Target, a helix-turn-helix transcriptional regulator from Actinomycetes (possibly one domain of it): MSKELPNGTTSEDRRVGATLRNFRQMRGFKPDQFASEIGISRPYLANIEAGRRPLSDVLLARAAEVLRVEQIAIMIPAALPSEVA

Starting nanobody: QVQLQESGGGLVQAGGSLRLSCAASGSTSNIEVMGWYRQAPGKQRELVAAITSSGRAGYANSVKGRFTISRDNAANTVYLQMNSLKPEDTAVYYCNVLISIGPDSYERYWGQGTQVTVSS

Structure prediction before any mutation:
């Protein structure tokens, strides 16, 4: 149940980071290019995508704009189709 | 196993307000995200608002500034305050929870839905 892992990572940070990386890859951005577009270093982006650092609200907004998706799509995985009870 | 109980839907005049509630019970220790989706007749289900266990909230652009999501972690209950309602908000609103079951592994649970009807 713990949300926190060693070195301060959380389940939320890992999930959001993985989602961000997937969107970046789907849009064809290389890590250096994407980091530059959102105003951070490549190592910092790597840490975010791995869940070692949180994706801040400011960076979330920038990432969503560059990727052309809504911020909520990065925060929350898409609902699975046909799982309505 | 998680059960979701929604309440608070109904009929309201345009410009009015409603507050939806959804209580989660059962195996609730690993709830990562609670949120609301809606589906209008003839349309696809869409995400309306969601809130994470850390309290970060997100909204669809169509409801920003009018809807507020909040969460009572002790009660495992999520609320959606819907203000300045418009006829286009008419839909069945579904509560949804995302449960973590392992690294990068999740399960979703859905409520039965509650009807919101906004008359002009």
């Amino acid at each position: 149940m713990s949300k926190e892992l060693p070195n301060g990572t959380t389940s939320e940070d890992r999930r959001v980071g993985a989602t961000l990386r997937n969107f970046r890859q789907m849009r064809g951005f290389k890590p250096d290019q994407f980091a530059s577009e959102i105003g951070i270093s490549r190592p910092y982006l790597a840490n975010i995508e791995a869940g070692r650092r949180p994706l801040s609200d400011v960076l979330l907004a920038r990432a969503a704009e560059v990727l052309r998706v809504e911020q909520i799509a990065i925060m929350i995985p898409a609902a699975l189709p046909s799982e309505v009870a | 196993q998680v059960q979701l109980q929604e309440s608070g839907g109904g009929l309201v005049q345009a410009g009015g307000s409603l507050r939806l509630s959804c209580a989660a019970s059962g195996s609730t220790s690993n709830i990562e995200v609670m949120g609301w989706y809606r589906q209008a007749p003839g349309k696809q289900r869409e995400l309306v608002a969601a809130i994470t266990s850390s309290g970060r909230a997100g909204y669809a652009n169509s409801v920003k500034g009018r809807f507020t999501i909040s969460r009572d972690n002790a009660a495992n209950t999520v609320y959606l305050q819907m203000n300045s309602l418009k006829p286009e908000d008419t839909a069945v609103y579904y509560c949804n929870v995302l449960i973590s079951i392992g690294p990068d592994s999740y399960e979703r649970y859905w409520g039965q839905g509650t009807q919101v009807t906004v008359s002009s």

The site takes in the target's N-terminus, a helical stretch carrying Ser11, Glu12, Arg14, Arg15 and Ala18, a patch around Leu55 and Asp57, and the C-terminal region from Glu70 onward, including the nonpolar Ile72, Met75, Ile76 and Pro77. Residues are numbered sequentially along each chain, not by an antibody scheme.

All structures and binding effects described here come from computation, and none has been measured. Each mutant is built on and compared with the reference, the best design up to that point.

## Mutant 1: S53D+P103V

Binder Ser53, in CDR2, grazes target Glu12, while Pro103 in CDR3 has no steady contact. The pair is predicted to leave binding about unchanged, so neither substitution is kept. Asp53 puts a negative charge near target Glu12, and Val103 only brushes target Arg14.

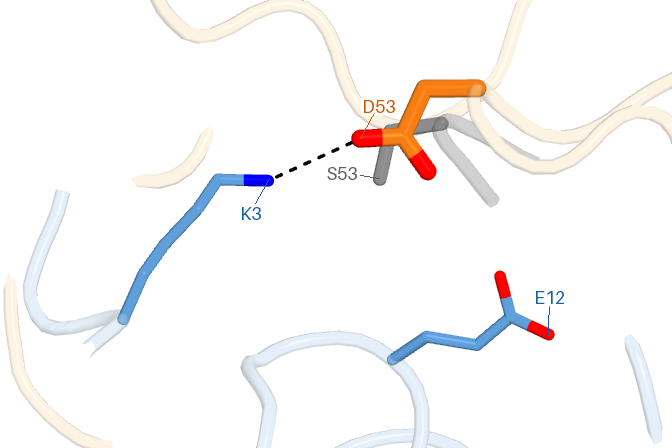
S53D near target Lys3 and Glu12, with the old side chain in gray, the new one in orange and target residues in blue. Only one of the repeated predictions is pictured each time, with dashes for its possible hydrogen bonds; the text follows the consensus of the predictions, so the two can differ.

## Mutant 2: G58A+E107L

Gly58 in CDR2 lies just within reach of target Ile72 and Met75, and Glu107 in CDR3 makes no lasting contact. This mutant is expected to enhance affinity and becomes the reference. Ala58 packs against both nonpolar residues, Leu107 meets target Val84, and binder Arg56 now rests on target Met75. Added hydrophobic contact is the likely reason, though either substitution could be responsible.

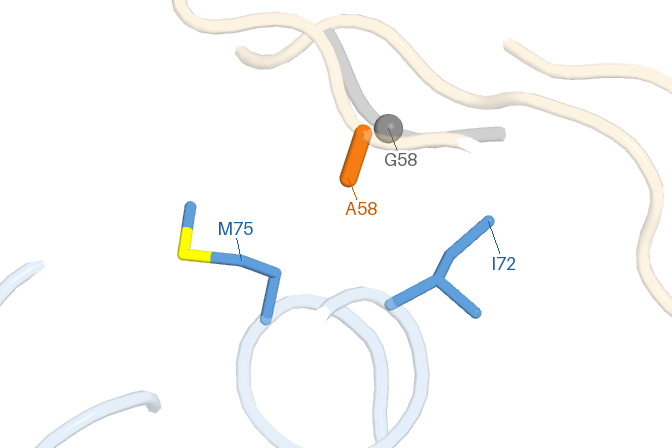
G58A beside target Ile72 and Met75.

## Mutant 3: S54G+Y106H

Ser54 in CDR2 hydrogen-bonds to target Glu12, and Tyr106 in CDR3 lies against target Arg15. Replacing both is predicted to diminish binding, and the reference stands. Gly54 has no stable contact, while His106 trades the packing for a hydrogen bond to target Ser11. That bond probably does not make up for the two lost interactions.

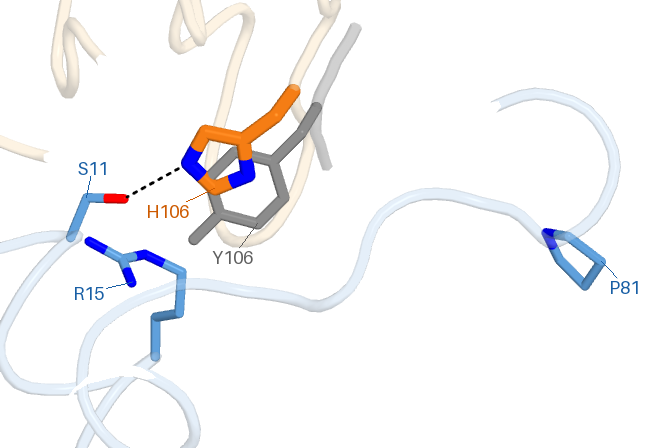
Y106H with target Ser11, Arg15 and Pro81.

## Mutant 4: Y106L+R108L

Two CDR3 residues change: Tyr106, which rests on target Arg15, and Arg108, which rests on target Glu83. Affinity is expected to be greatly reduced, so the mutant is dropped. No reliable binding arrangement emerges. Leucine may be a poor partner for these charged side chains, but there are no modelled contacts to check this against.

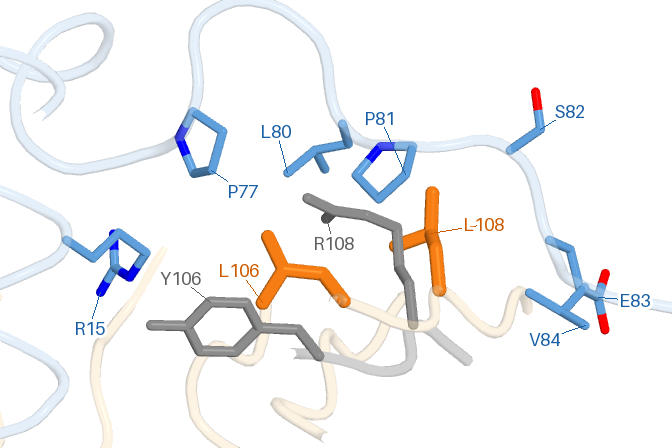
Y106L+R108L amid target Arg15, Pro77 and Leu80 to Val84.

## Mutant 5: T52G+P103V

Thr52 in CDR2 packs against and hydrogen-bonds to target Glu12, whereas Pro103 still has no steady partner. Together the substitutions are predicted to boost binding, and both carry forward. Gly52 only skims target Glu12 and Arg15, but Val103 packs against target Arg14.

Binder Val33 and Ala50 shift from target Ile76 to Arg15 and Ile72 respectively, and binder Tyr106 reaches target Pro77. Removing the threonine side chain may let the nanobody settle differently, although neither substitution is tested alone.

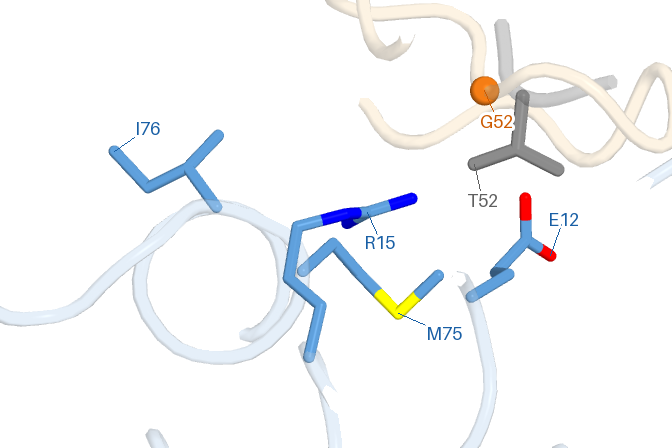
T52G with target Glu12, Arg15, Met75 and Ile76.

## Mutant 6: E32W+Y109I

Glu32 in CDR1 forms a salt bridge with target Arg15 and a hydrogen bond with Ser11, while Tyr109 in CDR3 leans on target Val84. The pair is predicted to diminish binding sharply and is discarded. The complex cannot be modelled with confidence. Swapping a charge partner of target Arg15 for a bulky ring is a plausible cause, but Y109I may contribute too.

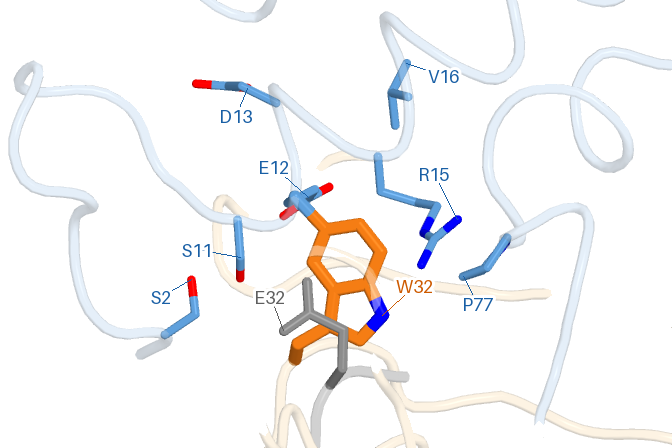
E32W among target residues including Ser11, Glu12 and Arg15.

## Mutant 7: S29A+G52S

Ser29 in CDR1 lightly touches target Lys3, as Gly52 does target Glu12 and Arg15. This combination is expected to reduce affinity and is not kept. Ala29 makes no steady contact. Ser52 hydrogen-bonds to target Glu12, but binder Val33 leaves target Arg15 and, along with Ala50, returns to target Ile76. This resembles the arrangement with Thr52, suggesting that even a small side chain here hinders the fit that glycine allows.

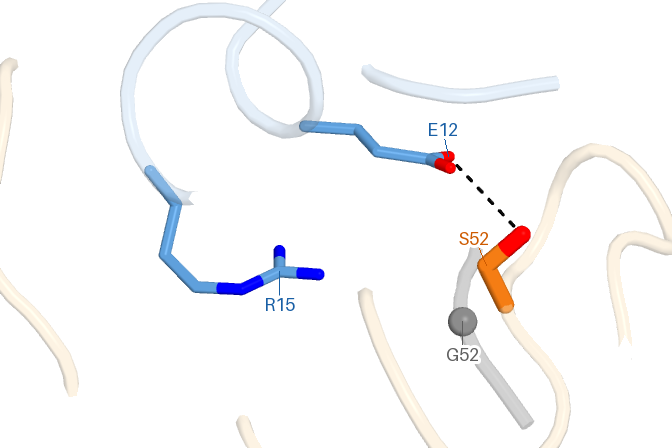
G52S next to target Glu12 and Arg15.

## Mutant 8: Y59M+R108Y

Tyr59 in CDR2 has only slight contact with target Ile72. Binder Arg108 now forms a salt bridge with target Glu83 and a backbone hydrogen bond with Val84. The mutant is expected to reduce affinity severely and is set aside. As with the earlier pair that removed Arg108, no dependable pose is found. The arginine may matter near the acidic target Glu83, though a second substitution clouds both cases.

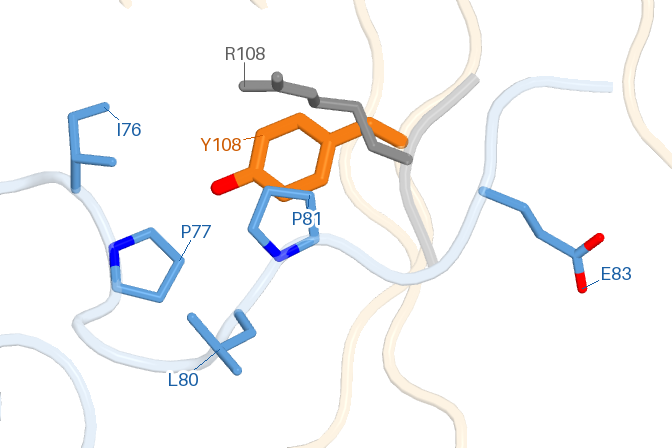
R108Y with target Ile76, Pro77, Leu80, Pro81 and Glu83.

## Mutant 9: Y109K

Binder Tyr109 packs against target Val84. Lysine in its place is predicted to diminish binding, so tyrosine stays. Lys109 hardly reaches that valine, and binder Leu107 and Arg108 lose their contacts with it too. The ring may help hold this end of CDR3 in shape.

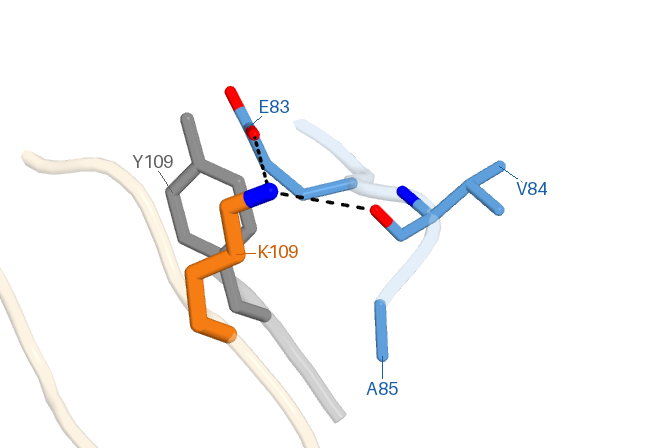
Y109K near target Glu83, Val84 and Ala85.

## Mutant 10: S53D

Binder Ser53 now hydrogen-bonds to target Ser2 and, through its backbone, to Met1 and Glu12. Aspartate here is expected to enhance affinity, giving a new reference. Asp53 both hydrogen-bonds to and packs against target Ser2, which binder Ser54 also reaches.

A closer fit to the target's N-terminus may outweigh the like charge of target Glu12 and several lost polar contacts, including the salt bridge of binder Arg108. Mutant 1 included this substitution without a gain, so its value probably depends on the surrounding residues.

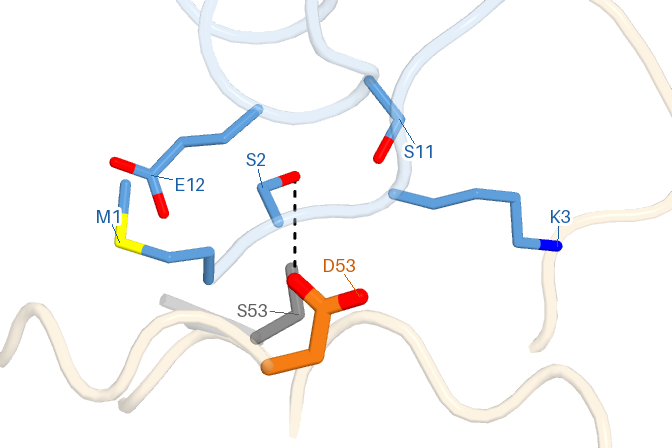
S53D with target Met1, Ser2, Lys3, Ser11 and Glu12.

## Mutant 11: R56V

Arg56 in CDR2 forms salt bridges with target Glu12 and Asp57, hydrogen-bonds to the backbone of target Leu55, and packs against target Glu12 and Met75. Valine is predicted to diminish binding drastically and is not adopted. No credible pose remains, presumably because a short, uncharged side chain cannot span the two acidic residues.

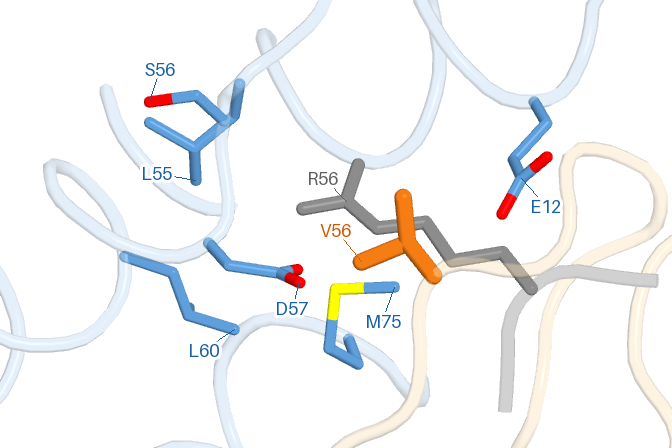
R56V with target Glu12, Leu55, Asp57 and Met75.

## Mutant 12: R56S+L98F

Binder Arg56, with the same network, changes together with CDR3's Leu98, which sits against target Pro77 and Leu80. A large reduction in affinity is expected, and the reference is unchanged. Ser56 manages only a hydrogen bond to target Glu12, while Phe98 keeps target Pro77 but not Leu80. Given the result with R56V, losing the arginine is the likelier cause.

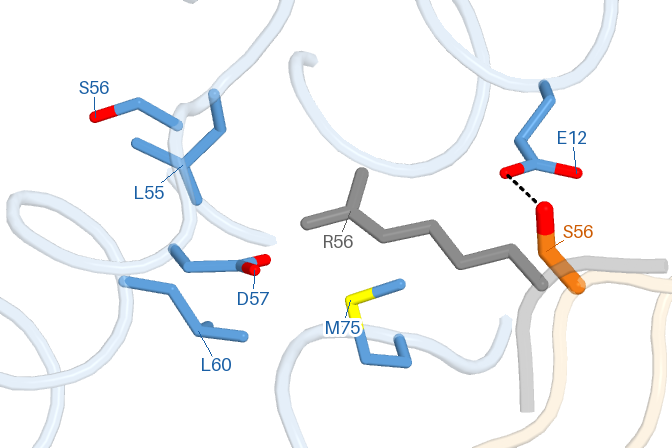
R56S with target Glu12, Leu55, Asp57 and Met75.

## Mutant 13: S54R+Y59W

Binder Ser54 nestles against target Met1 and Ser2 and hydrogen-bonds to Glu12, while binder Tyr59 grazes target Ile72. Enlarging both is predicted to diminish binding greatly, and neither is retained. Arg54 contacts only target Ser2, forming no salt bridge with Glu12, and Trp59 gains nothing. Binder Val33 slips from target Arg15 back to Ile76, so the added bulk may disturb the overall fit.

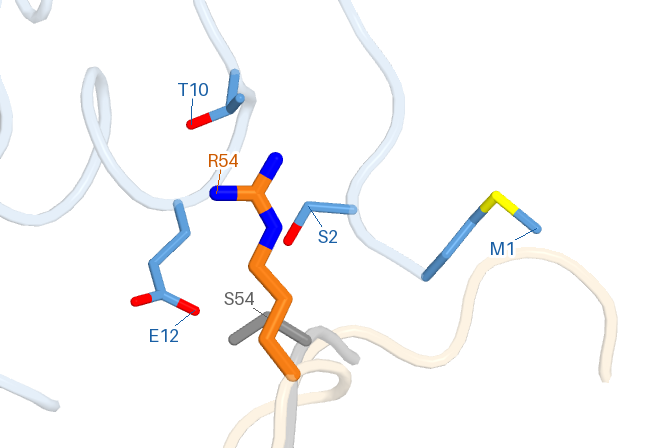
S54R with target Met1, Ser2, Thr10 and Glu12.

## Mutant 14: Y106W+Y109V

Binder Tyr106 rests on target Pro77, and Tyr109 no longer has a steady contact. This pair is expected to reduce affinity substantially and goes no further. Trp106 covers both target Arg15 and Pro77, Val109 makes no lasting contact, and binder Arg108 loses target Leu80. These modest changes do not explain so large an effect.

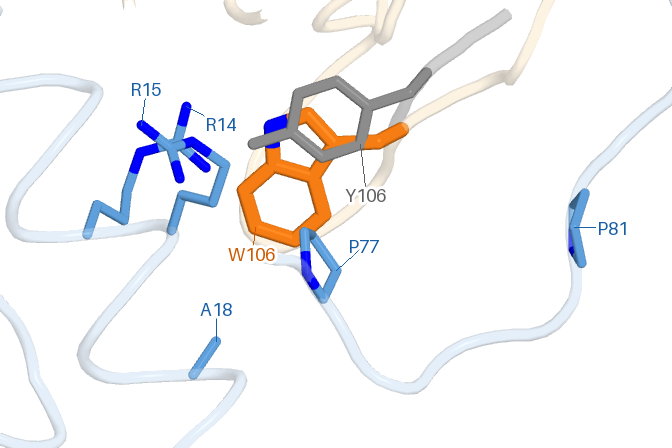
Y106W with target Arg14, Arg15, Ala18, Pro77 and Pro81.

## Mutant 15: D53N+Y109F

Binder Asp53 hydrogen-bonds to and packs against target Ser2, close to Glu12, while Tyr109 has no steady partner. Though conservative, the substitutions are predicted to diminish binding steeply and are left behind. Asn53 touches target Met1 and Ser2 without the hydrogen bond, binder Ser54 loses target Ser2, and Phe109 remains unengaged. A looser hold on the target's N-terminus may contribute, but the contacts hardly account for the size of the drop.

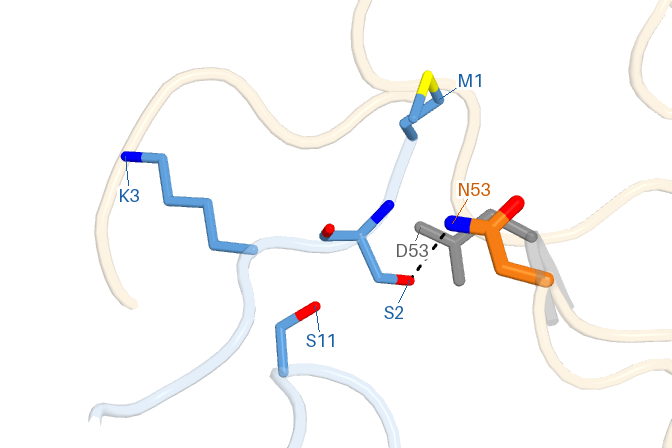
D53N with target Met1, Ser2, Lys3 and Ser11.

## Mutant 16: L98F+D104L

In CDR3, Leu98 packs against target Pro77 and Leu80, and Asp104 only brushes target Arg14 and Ala18. The mutant is predicted to boost binding and becomes the reference. Phe98 stays on target Pro77, while Leu104 packs against both Arg14 and Ala18 of the target. Leucine probably suits the alanine and the arginine's aliphatic stem better than a loosely engaged carboxylate does, though the two substitutions are not separated.

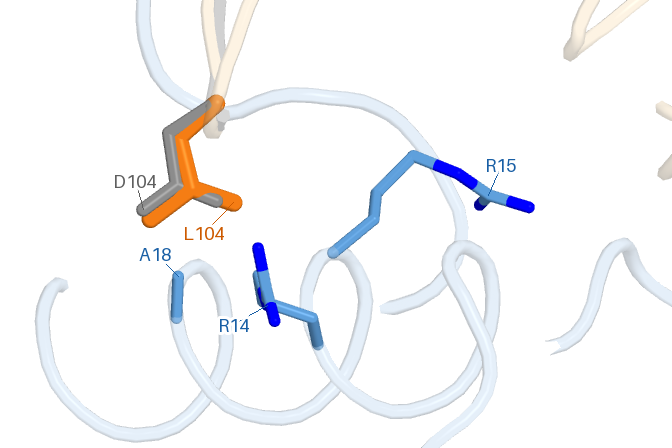
D104L with target Arg14, Arg15 and Ala18.

## The resulting design

The best design overall carries T52G+S53D+G58A+L98F+P103V+D104L+E107L. Its interface is modelled with confidence, and it is expected to have much higher affinity than the starting nanobody.

Final sequence: QVQLQESGGGLVQAGGSLRLSCAASGSTSNIEVMGWYRQAPGKQRELVAAIGDSGRAAYANSVKGRFTISRDNAANTVYLQMNSLKPEDTAVYYCNVFISIGVLSYLRYWGQGTQVTVSS

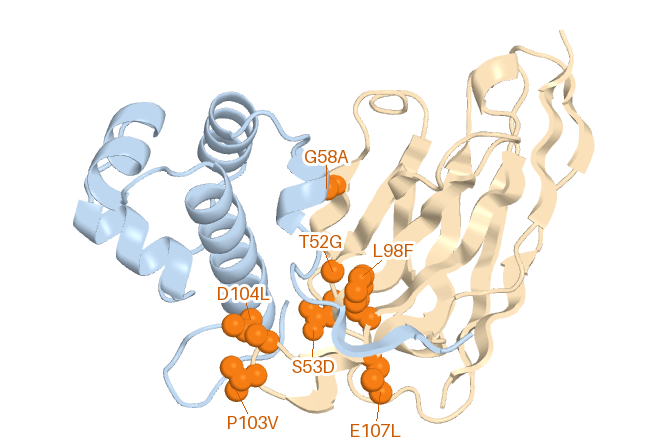
The final complex, with the target in pale blue, the binder in pale orange and side chains that differ from the start as orange spheres.

## What the target wants

The predictions favor a CDR2 anchored by binder Arg56, whose length and positive charge reach target Asp57, the Leu55 backbone and Glu12. Around it they favor small residues: glycine at 52, aspartate at 53 against target Ser2, serine at 54 bonding to target Glu12, and alanine at 58 against target Ile72 and Met75.

In CDR3, the favored side chains are largely nonpolar or aromatic: Val103 and Leu104 along target Arg14 and Ala18, Phe98 on target Pro77, and Tyr106 across target Arg15 and Pro77. Binder Glu32 and Arg108 supply opposite charges for target Arg15 and Glu83. Most of these preferences rest on paired substitutions, so their individual weights are uncertain.

The predictions argue most clearly against shortening binder Arg56. They also disfavor a side chain at 52, added bulk at 54 and 59 together, and neutral replacements for Glu32 or Arg108. Every mutant that replaces binder Tyr106 or Tyr109 is predicted to bind less well, even where Tyr109 has no steady contact with the target.